The starting design is an antibody Fv directed at a DUF7668 domain-containing protein from Propionibacterium acidifaciens. All structures and effects on binding described here come from a prediction model, not from laboratory tests.

Target: MIRNENLPSSLVSSIQRIIDLIVEHNWAELSKDAPNSRVQWADMERELNSYGEDYATLPDDFIEKTHFGRLTSGGYWIDCPLWVVGHKTSDLEVQMEAFQKDSDAKWDIQIDDIRVP

Starting design: VH: QVQLVQSGGEVKKPGASVKVSCKASGYNLTNSAISWVRQAPGQGLEWMGWILAVEDITKYAQKVQGRVSMTIDTHTSTANMELRSLRSDDTAVYYCAKVIVEYAGSKYHPQIAVWGQGTTVTVSS VL: DVVMTQSPLSLPVTLGQPASISCRSSQSLLHSKGNNLLSWFQQRPGQSPRRLIYKGSIRDSGVPDRFSGSGSGTDFTLKISRVEAEDVGVYYCMQSLQLPQTFGGGTKVEIK

Backbone model:
């Protein structure tokens, strides 16, 4: 059961940045910002293009449609749908894990998959 | 990679109309946002307007308001810009551009990401 | 309308030397998400424009790292750390916060 808990605001901001880079197909910046991701960027490119949708950047309230929870290892798992214009989600979701060494550290976001659930 | 392919150049007389088409390779334009920008010879870039058909959003620059129509044909997946009552100062290269929509509060902000190759329209008597 | 003012209008540079282009907007381009809705485009002779930088400072994919964008609010700068021959062309800033979207007047970069 997923509760509407507060994610740390720094994590919410990091998720926004990562998703917006995906929407822009900016694999060079993603390699810097999410270097520990388990996906190949070519596979991400192929999946994004296969649906033919124009994805939009995350709206301010995107977390209301995002699923997340705590990992037993101490981080978060995050399933964030991509959005299209019209303030609505697409069927396509980005699966991520997020880790932080301490409360002031940059979030280590690791992209695991992009798929239709 | 998305590529935008535009229709060929045209020569028109004043008072005529022109229709410039724009088709994306590799994806469907039906839910897409497209901006149109023109560039007169030796001049800078001038935004003409944008369309997001799925939201019934079409906005035109004041200078061309009333003379321009922008549409997306869902059957052919083609964006079209029609400019009517042409004048000599409409001579320009016309670009379509794929945009990424940035949300900010309740507003859509089209961000030009990818440009078509351009279509030269010459208006001369 | 948001007025975008670029300087200089013409920028002759020596190969290998840095170049800096300024763009000023008549009002802040910072939106509620904290992003600056300012883009930089390069137009090489005879070509369509190409996006270099978006959101003020994010380099687009495939853009060499000698290009960088900085600034916030109303004052923005595009820098080329070491100018190469392929960098010849006209550079434009554009704001996308408000309609109509507006471009700067352009800066023509040419090799001395």
């Amino acid at each position: 059961m997923i509760r509407n808990e507060n994610l740390p605001s720094s994590l919410v901001s990091s998720i926004q940045r990562i998703i917006d880079l995906i929407v822009e197909h900016n694999w060079a910046e993603l390699s810097k910002d999410a270097p520990n991701s388990r996906v190949q960027w070519a596979d991400m490119e192929r999946e994004l293009n296969s649906y033919g949708e124009d994805y939009a950047t995350l709206p301010d309230d995107f977390i209301e449609k995002t699923h997340f929870g705590r990992l037993t290892s101490g981080g978060y798992w995050i399933d964030c749908p991509l959005w299209v214009v019209g303030h609505k989600t697409s069927d396509l979701e980005v699966q991520m894990e997020a880790f932080q060494k301490d409360s002031d550290a940059k979030w280590d976001i690791q992209i695991d998959d992009i798929r239709v659930p | 990679q998305v590529q935008l392919v535009q229709s060929g150049g045209e020569v028109k007389k004043p008072g005529a109309s022109v229709k410039v088409s724009c088709k994306a390779s590799g994806y469907n334009l039906t839910n897409s946002a497209i901006s149109w920008v023109r560039q007169a010879p030796g001049q800078g870039l001038e935004w003409m307007g944008w369309i997001l058909a799925v939201e019934d959003i079409t906005k035109y620059a004041q200078k061309v308001q009333g003379r321009v129509s922008m549409t997306i044909d869902t059957h052919t997946s083609t964006a079209n810009m029609e400019l009517r009552s042409l004048r000599s100062d409409d001579t320009a290269v016309y670009y379509c551009a794929k945009v990424i929509v940035e949300y900010a509060g309740s507003k859509y902000h089209p961000q030009i990401a990818v440009w078509g190759q351009g279509t030269t329209v010459t208006v001369s008597s | 309308d948001v007025v975008m003012t670029q300087s200089p209008l013409s920028l002759p540079v020596t190969l290998g030397q840095p170049a800096s282009i300024s763009c000023r907007s008549s009002q802040s381009l910072l939106h509620s998400k904290g992003n600056n809705l300012l883009s930089w485009f390069q137009q090489r002779p005879g070509q369509s424009p190409r996006r270099l930088i978006y959101k003020g400072s994010i380099r687009d994919s495939g853009v060499p790292d000698r290009f960088s964008g900085s600034g916030s609010g109303t004052d923005f700068t595009l820098k080329i750390s070491r100018v190469e021959a392929e960098d010849v062309g006209v550079y434009y800033c554009m704001q996308s916060l408000q309609l109509p979207q507006t471009f700067g007047g352009g800066t023509k970069v040419e090799i001395k």

H: and L: mark the binder's heavy and light chains, and unprefixed residues belong to the target. Numbering is sequential along each chain.

CDR-H3 lies along the target's loops. H:Lys98 forms a salt bridge with Asp54, H:Val101 pairs its backbone with Thr57, and H:Tyr103 rests against Pro59 and His87. The light chain meets a neighboring helix, where L:Lys33 and L:Lys55 pair with Asp20 and L:Tyr54 leans on Glu24. This design is the first template, the best so far against which each candidate is compared.

## Candidate 1

In H:E102F + H:Y108E, the original glutamate hydrogen-bonds to Thr57 and sits near the like-charged Asp20, while the tyrosine contacts Val85 and the Gly86 backbone. Predicted binding is reduced. The phenylalanine still touches Thr57, but the new glutamate only grazes Gly86 and His87, and L:Lys33 loses its salt bridge. Either mutation could be responsible.

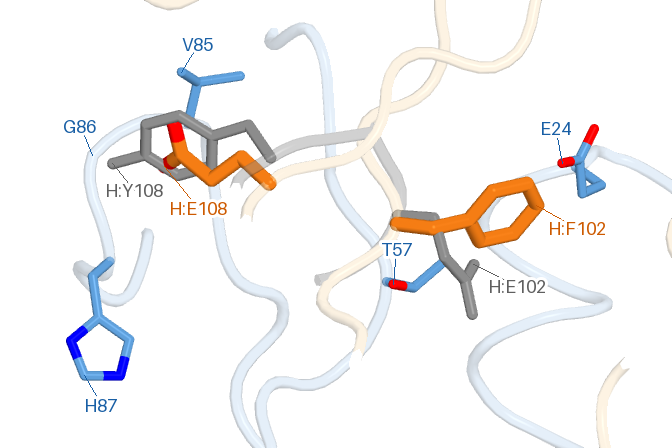
H:E102F + H:Y108E near Thr57, Val85, Gly86 and His87, with old side chains gray, new ones orange and target residues blue. Dashes in these pictures mark polar contacts in a single prediction; the description keeps to bonds found in a majority of the models.

## Candidate 2

L:Y54R replaces a framework tyrosine that lies against Glu24 and hydrogen-bonds to Asn26. The predicted effect is strongly negative, and the model cannot place the binder reliably. Although arginine complements the local acidic charge, the site probably depends on the flat ring and its hydroxyl.

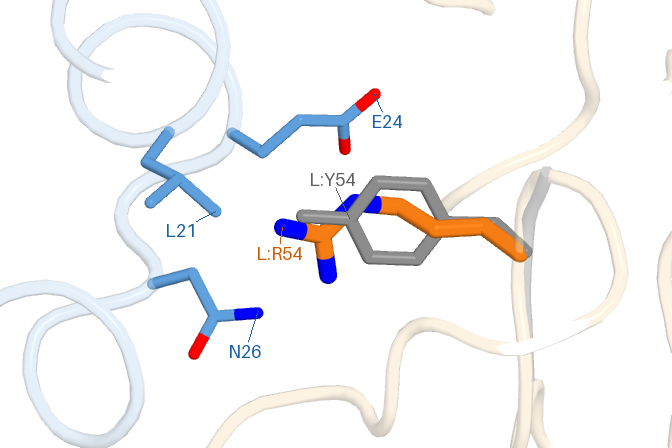
L:Y54R laid onto the template's pose, with Leu21, Glu24 and Asn26.

## Candidate 3

L:D60G removes a CDR-L2 side chain that only brushes Asn26. Predicted binding is essentially unchanged, so the template stays. Glycine is just as peripheral, suggesting that the aspartate contributes little.

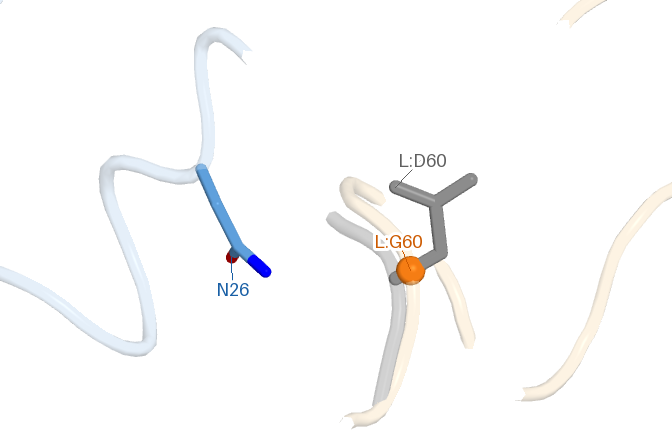
L:D60G beside Asn26.

## Candidate 4

H:G105E + L:Y54M alters a glycine at the edge of Asp60 and the tyrosine that meets Glu24 and Asn26. The pair is computed to be unfavorable. H:Glu105 gains a backbone hydrogen bond to Asp60, while methionine touches both of the tyrosine's partners without hydrogen bonding. That lost bond, or one acid placed near another, may explain the decline.

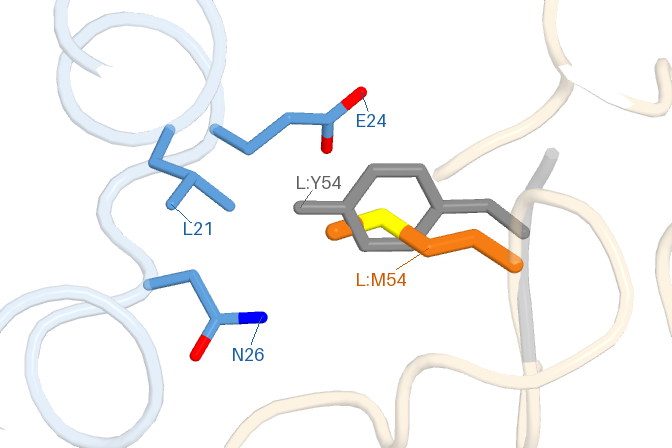
L:Y54M with Leu21, Glu24 and Asn26.

## Candidate 5

The mutations are H:N28R + H:E102P + L:R59Y + L:D60S. H:Asn28 has no stable contact, H:Glu102 bonds to Thr57, L:Arg59 bonds to Asn26 through its backbone, and L:Asp60 skims Asn26. Predicted binding is greatly reduced, with no dependable pose. Proline might distort CDR-H3 where it follows Thr57, but the four effects cannot be separated.

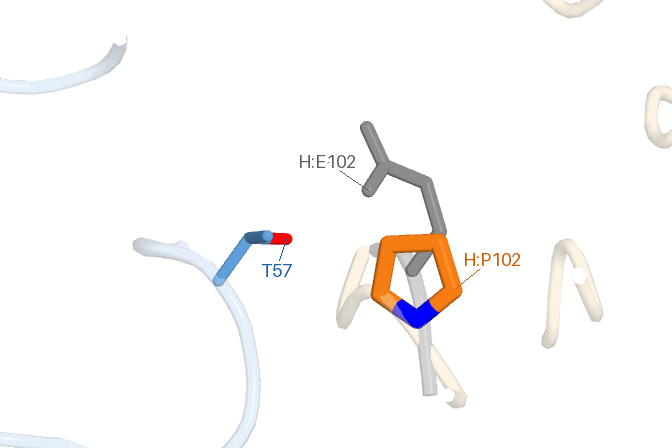
H:E102P beside Thr57.

## Candidate 6

H:I34M + L:D60A changes an isoleucine with no lasting target contact and the aspartate at the margin of Asn26. Predicted binding is improved, and this becomes the template. Neither new side chain adds a contact. Elsewhere, H:Asn28 gains a backbone bond to Gly52, while H:Ala33 and H:Tyr108 lose contacts. The gain has no clear explanation in these shifts.

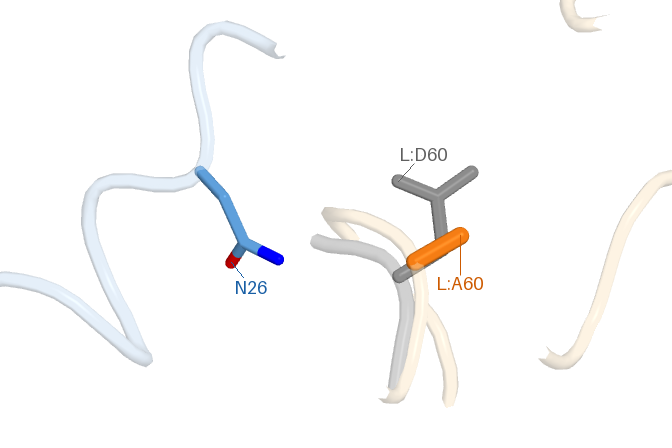
L:D60A beside Asn26.

## Candidate 7

H:L52K + H:E55L + H:Y103W + L:S61N involves a leucine resting on Val85, a glutamate near Gly86 and a serine near His25 and Asn26. The tyrosine contacts Ala56 through Pro59 and bonds to the backbone of Val84, Gly86 and His87. The combination is computed to be highly unfavorable and yields no trustworthy pose. Tryptophan may not fit the tyrosine's well-connected site, and lysine is a poor partner for valine, though neither is tested alone.

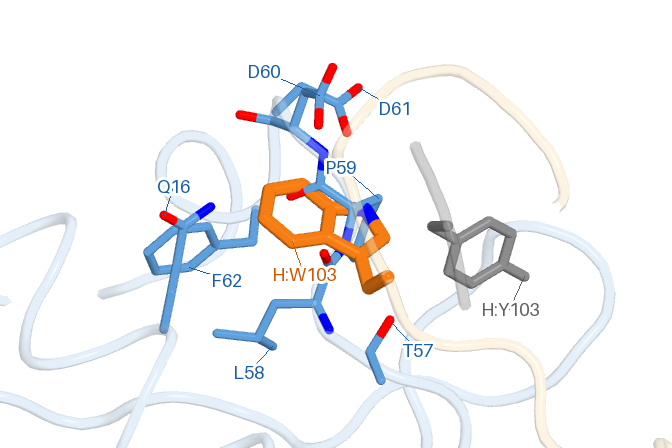
H:Y103W laid onto the template's pose, with Thr57, Leu58, Pro59 and Asp60.

## Candidate 8

H:A113K lengthens a CDR-H3 residue that makes no consistent contact with the target. The predicted effect is positive, and the mutation is carried forward. Lysine hydrogen-bonds to the Glu24 backbone, although H:Ile100 loses its contact with that residue. A long, positive side chain likely suits this acidic end of the helix.

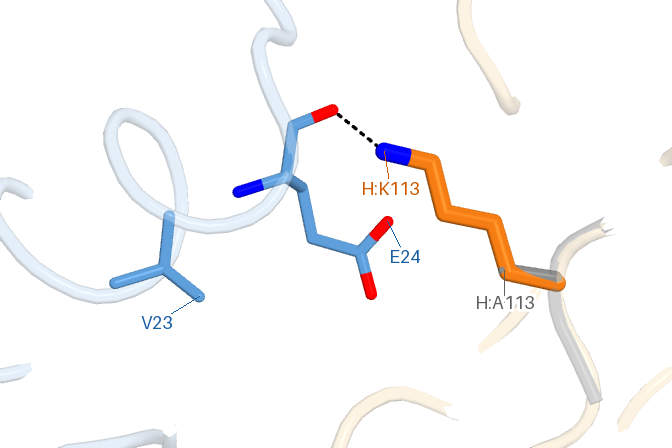
H:A113K with Val23 and Glu24.

## Candidate 9

In H:S32G + H:V101F, the serine hydrogen-bonds to Asp54, and the valine touches Val85 and pairs with the Thr57 backbone. Predicted binding is sharply reduced. Glycine bonds to Asp54 through its backbone and phenylalanine keeps both of valine's contacts, but H:Tyr27 and H:Asn28 lose their hold on Asp54 and Gly52. A loosened CDR-H1 or crowding by the ring is plausible, though the contacts hardly account for so large a drop.

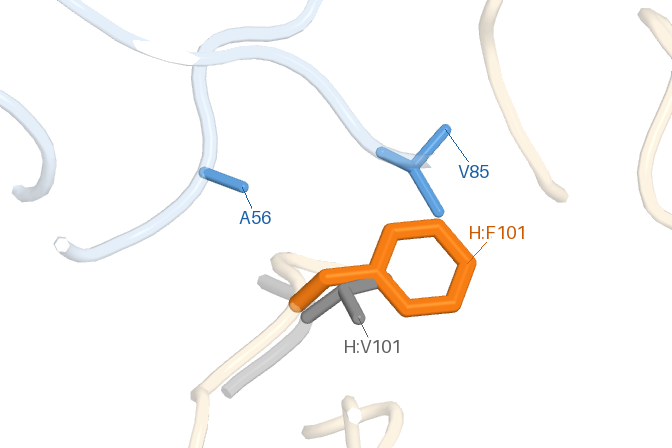
H:V101F with Ala56 and Val85.

## Candidate 10

H:Y27H + H:E55L + H:Y103N + L:Y54R replaces residues that contact, respectively, Asp54, Gly86, Pro59 with His87, and Glu24 with Asn26. The predicted effect is markedly negative. Histidine shifts to Asn49, leucine touches Val85 and Gly86, and asparagine bonds to Thr57 but gives up His87. L:Arg54 forms salt bridges with Asp20 and Glu24 while losing Asn26. The new charge pairs apparently cannot offset the losses, which include three aromatic tyrosines.

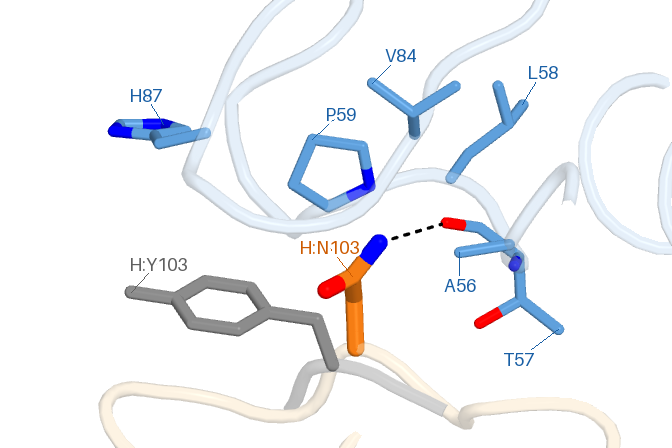
H:Y103N with Thr57, Pro59 and His87.

## Candidate 11

The set is H:E55N + H:V101A + L:K33Q + L:Y54M. In the template, these positions engage Gly86, Thr57 with Val85, Leu58 with Asp60, and Glu24 with Asn26. Predicted binding is much reduced. Asparagine loses contact, alanine no longer pairs with Thr57, glutamine turns to Gln16, and methionine lacks the Asn26 bond. Several anchors weaken together, so the cost is probably shared.

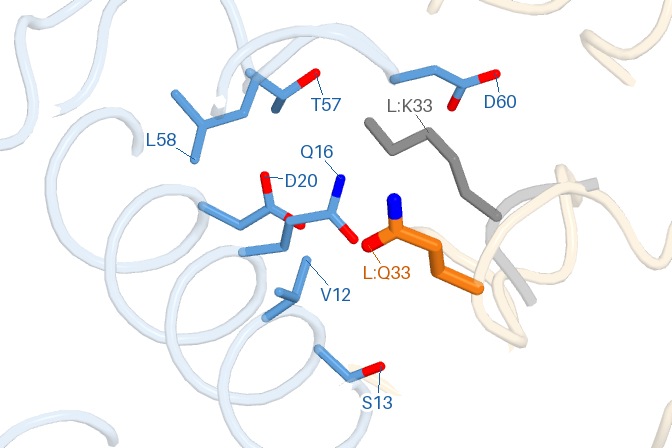
L:K33Q with Gln16, Asp20, Leu58 and Asp60.

## Candidate 12

H:E102M replaces the glutamate that touches Thr57 and lies close to Asp20. The predicted effect is neutral, and the template is retained. Methionine removes the like-charge pairing but makes only faint contact with Thr57, so the two changes may cancel.

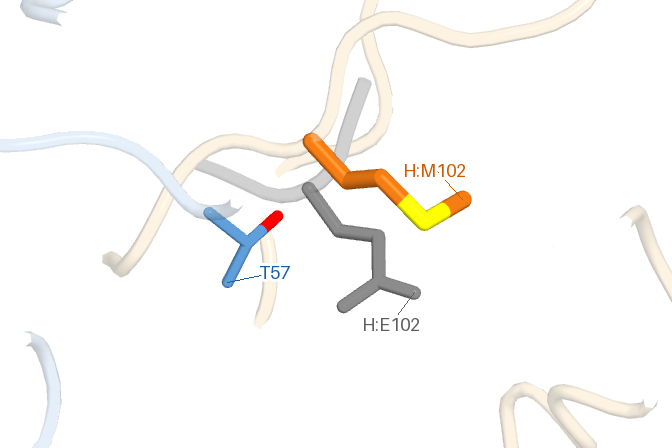
H:E102M beside Thr57.

## Candidate 13

H:N28T + H:L52I + H:E102M + L:L99D covers the asparagine bonded to Gly52, the leucine on Val85, the glutamate by Thr57 and Asp20, and a CDR-L3 leucine without steady contact. The set is computed to be favorable and becomes the template. Threonine and aspartate make no lasting contacts, and isoleucine and methionine only slight ones, while H:Val101 gains another hydrogen bond to Thr57. H:E102M is neutral alone, so the benefit likely involves the other mutations, perhaps through loop shape.

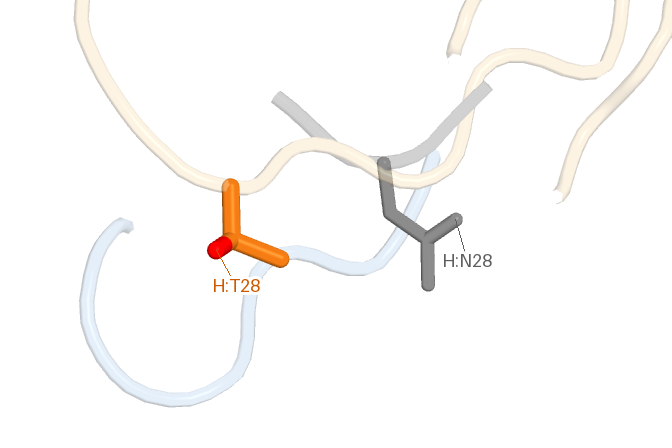
H:N28T, with the old binder laid onto the new pose and no target residue close enough to draw.

## Candidate 14

H:S32P acts on a serine that contacts Asp54 and Val85 and bonds to Asp54 through its backbone. The predicted effect is negative. Proline scarcely reaches Asp54, and its lack of a backbone NH probably explains the missing bond.

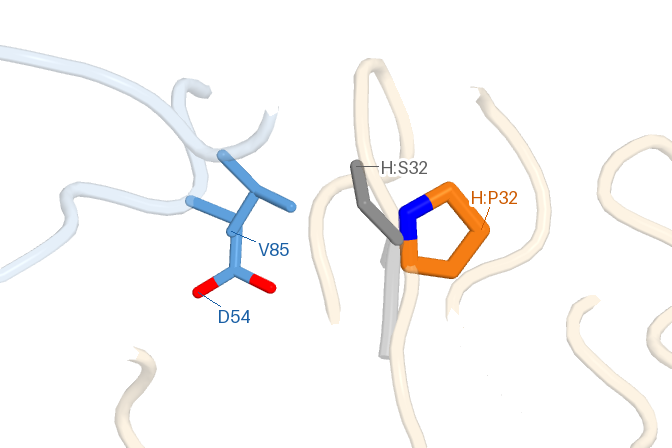
H:S32P with Asp54 and Val85.

## Candidate 15

H:Y108I + L:A60S changes a tyrosine now only grazing Gly86 and His87 and an alanine just touching Asn26. Predicted binding is about the same, so neither mutation is kept. Isoleucine loses contact, serine stays marginal, and H:Tyr103 picks up bonds to the Gly86 and His87 backbone. Both mutated positions appear tolerant in this template.

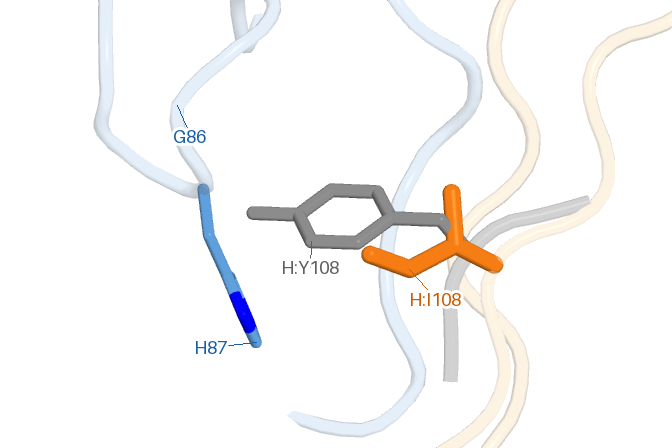
H:Y108I with Gly86 and His87.

## Final design and target preferences

The best design is candidate 13, carrying H:N28T + H:I34M + H:L52I + H:E102M + H:A113K + L:D60A + L:L99D. Its predicted binding is greatly improved over the start, and its interface is modelled with confidence.

Final design: VH: QVQLVQSGGEVKKPGASVKVSCKASGYTLTNSAMSWVRQAPGQGLEWMGWIIAVEDITKYAQKVQGRVSMTIDTHTSTANMELRSLRSDDTAVYYCAKVIVMYAGSKYHPQIKVWGQGTTVTVSS VL: DVVMTQSPLSLPVTLGQPASISCRSSQSLLHSKGNNLLSWFQQRPGQSPRRLIYKGSIRASGVPDRFSGSGSGTDFTLKISRVEAEDVGVYYCMQSLQDPQTFGGGTKVEIK

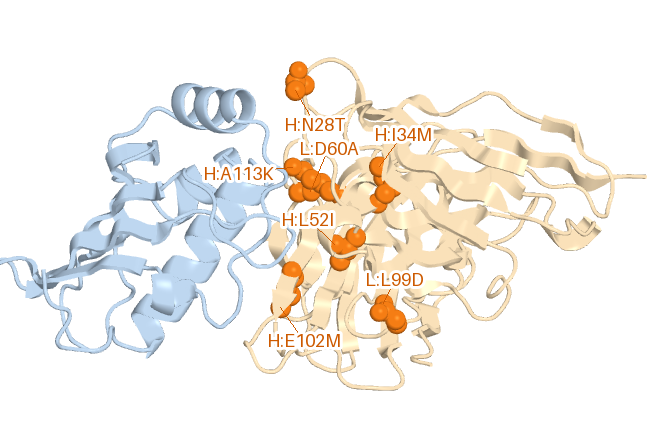
The final complex, with the target pale blue, the binder pale orange and side chains that differ from the start as orange spheres.

The predictions favor positive side chains facing this acidic surface: H:Lys98 at Asp54, L:Lys55 at Asp20, L:Arg51 at Glu24 and L:Arg59 at Glu29. H:Lys113, which reaches the Glu24 backbone, is the only gain traced to a single mutation. Charge alone is not enough, however. L:Tyr54 appears to need its ring and hydroxyl at Glu24 and Asn26, and every candidate that replaces it fares worse.

Along the target's loops, the models favor keeping H:Ser32 with its backbone free to bond to Asp54, a compact hydrophobic H:Val101 at Thr57 and Val85, and H:Tyr103 against Pro59 and His87. The evidence for the last two comes only from combined mutations. H:102, L:60 and, in the final template, H:108 leave more room for variation. The predictions argue against proline at H:32, arginine at L:54 and replacing several anchoring residues at once.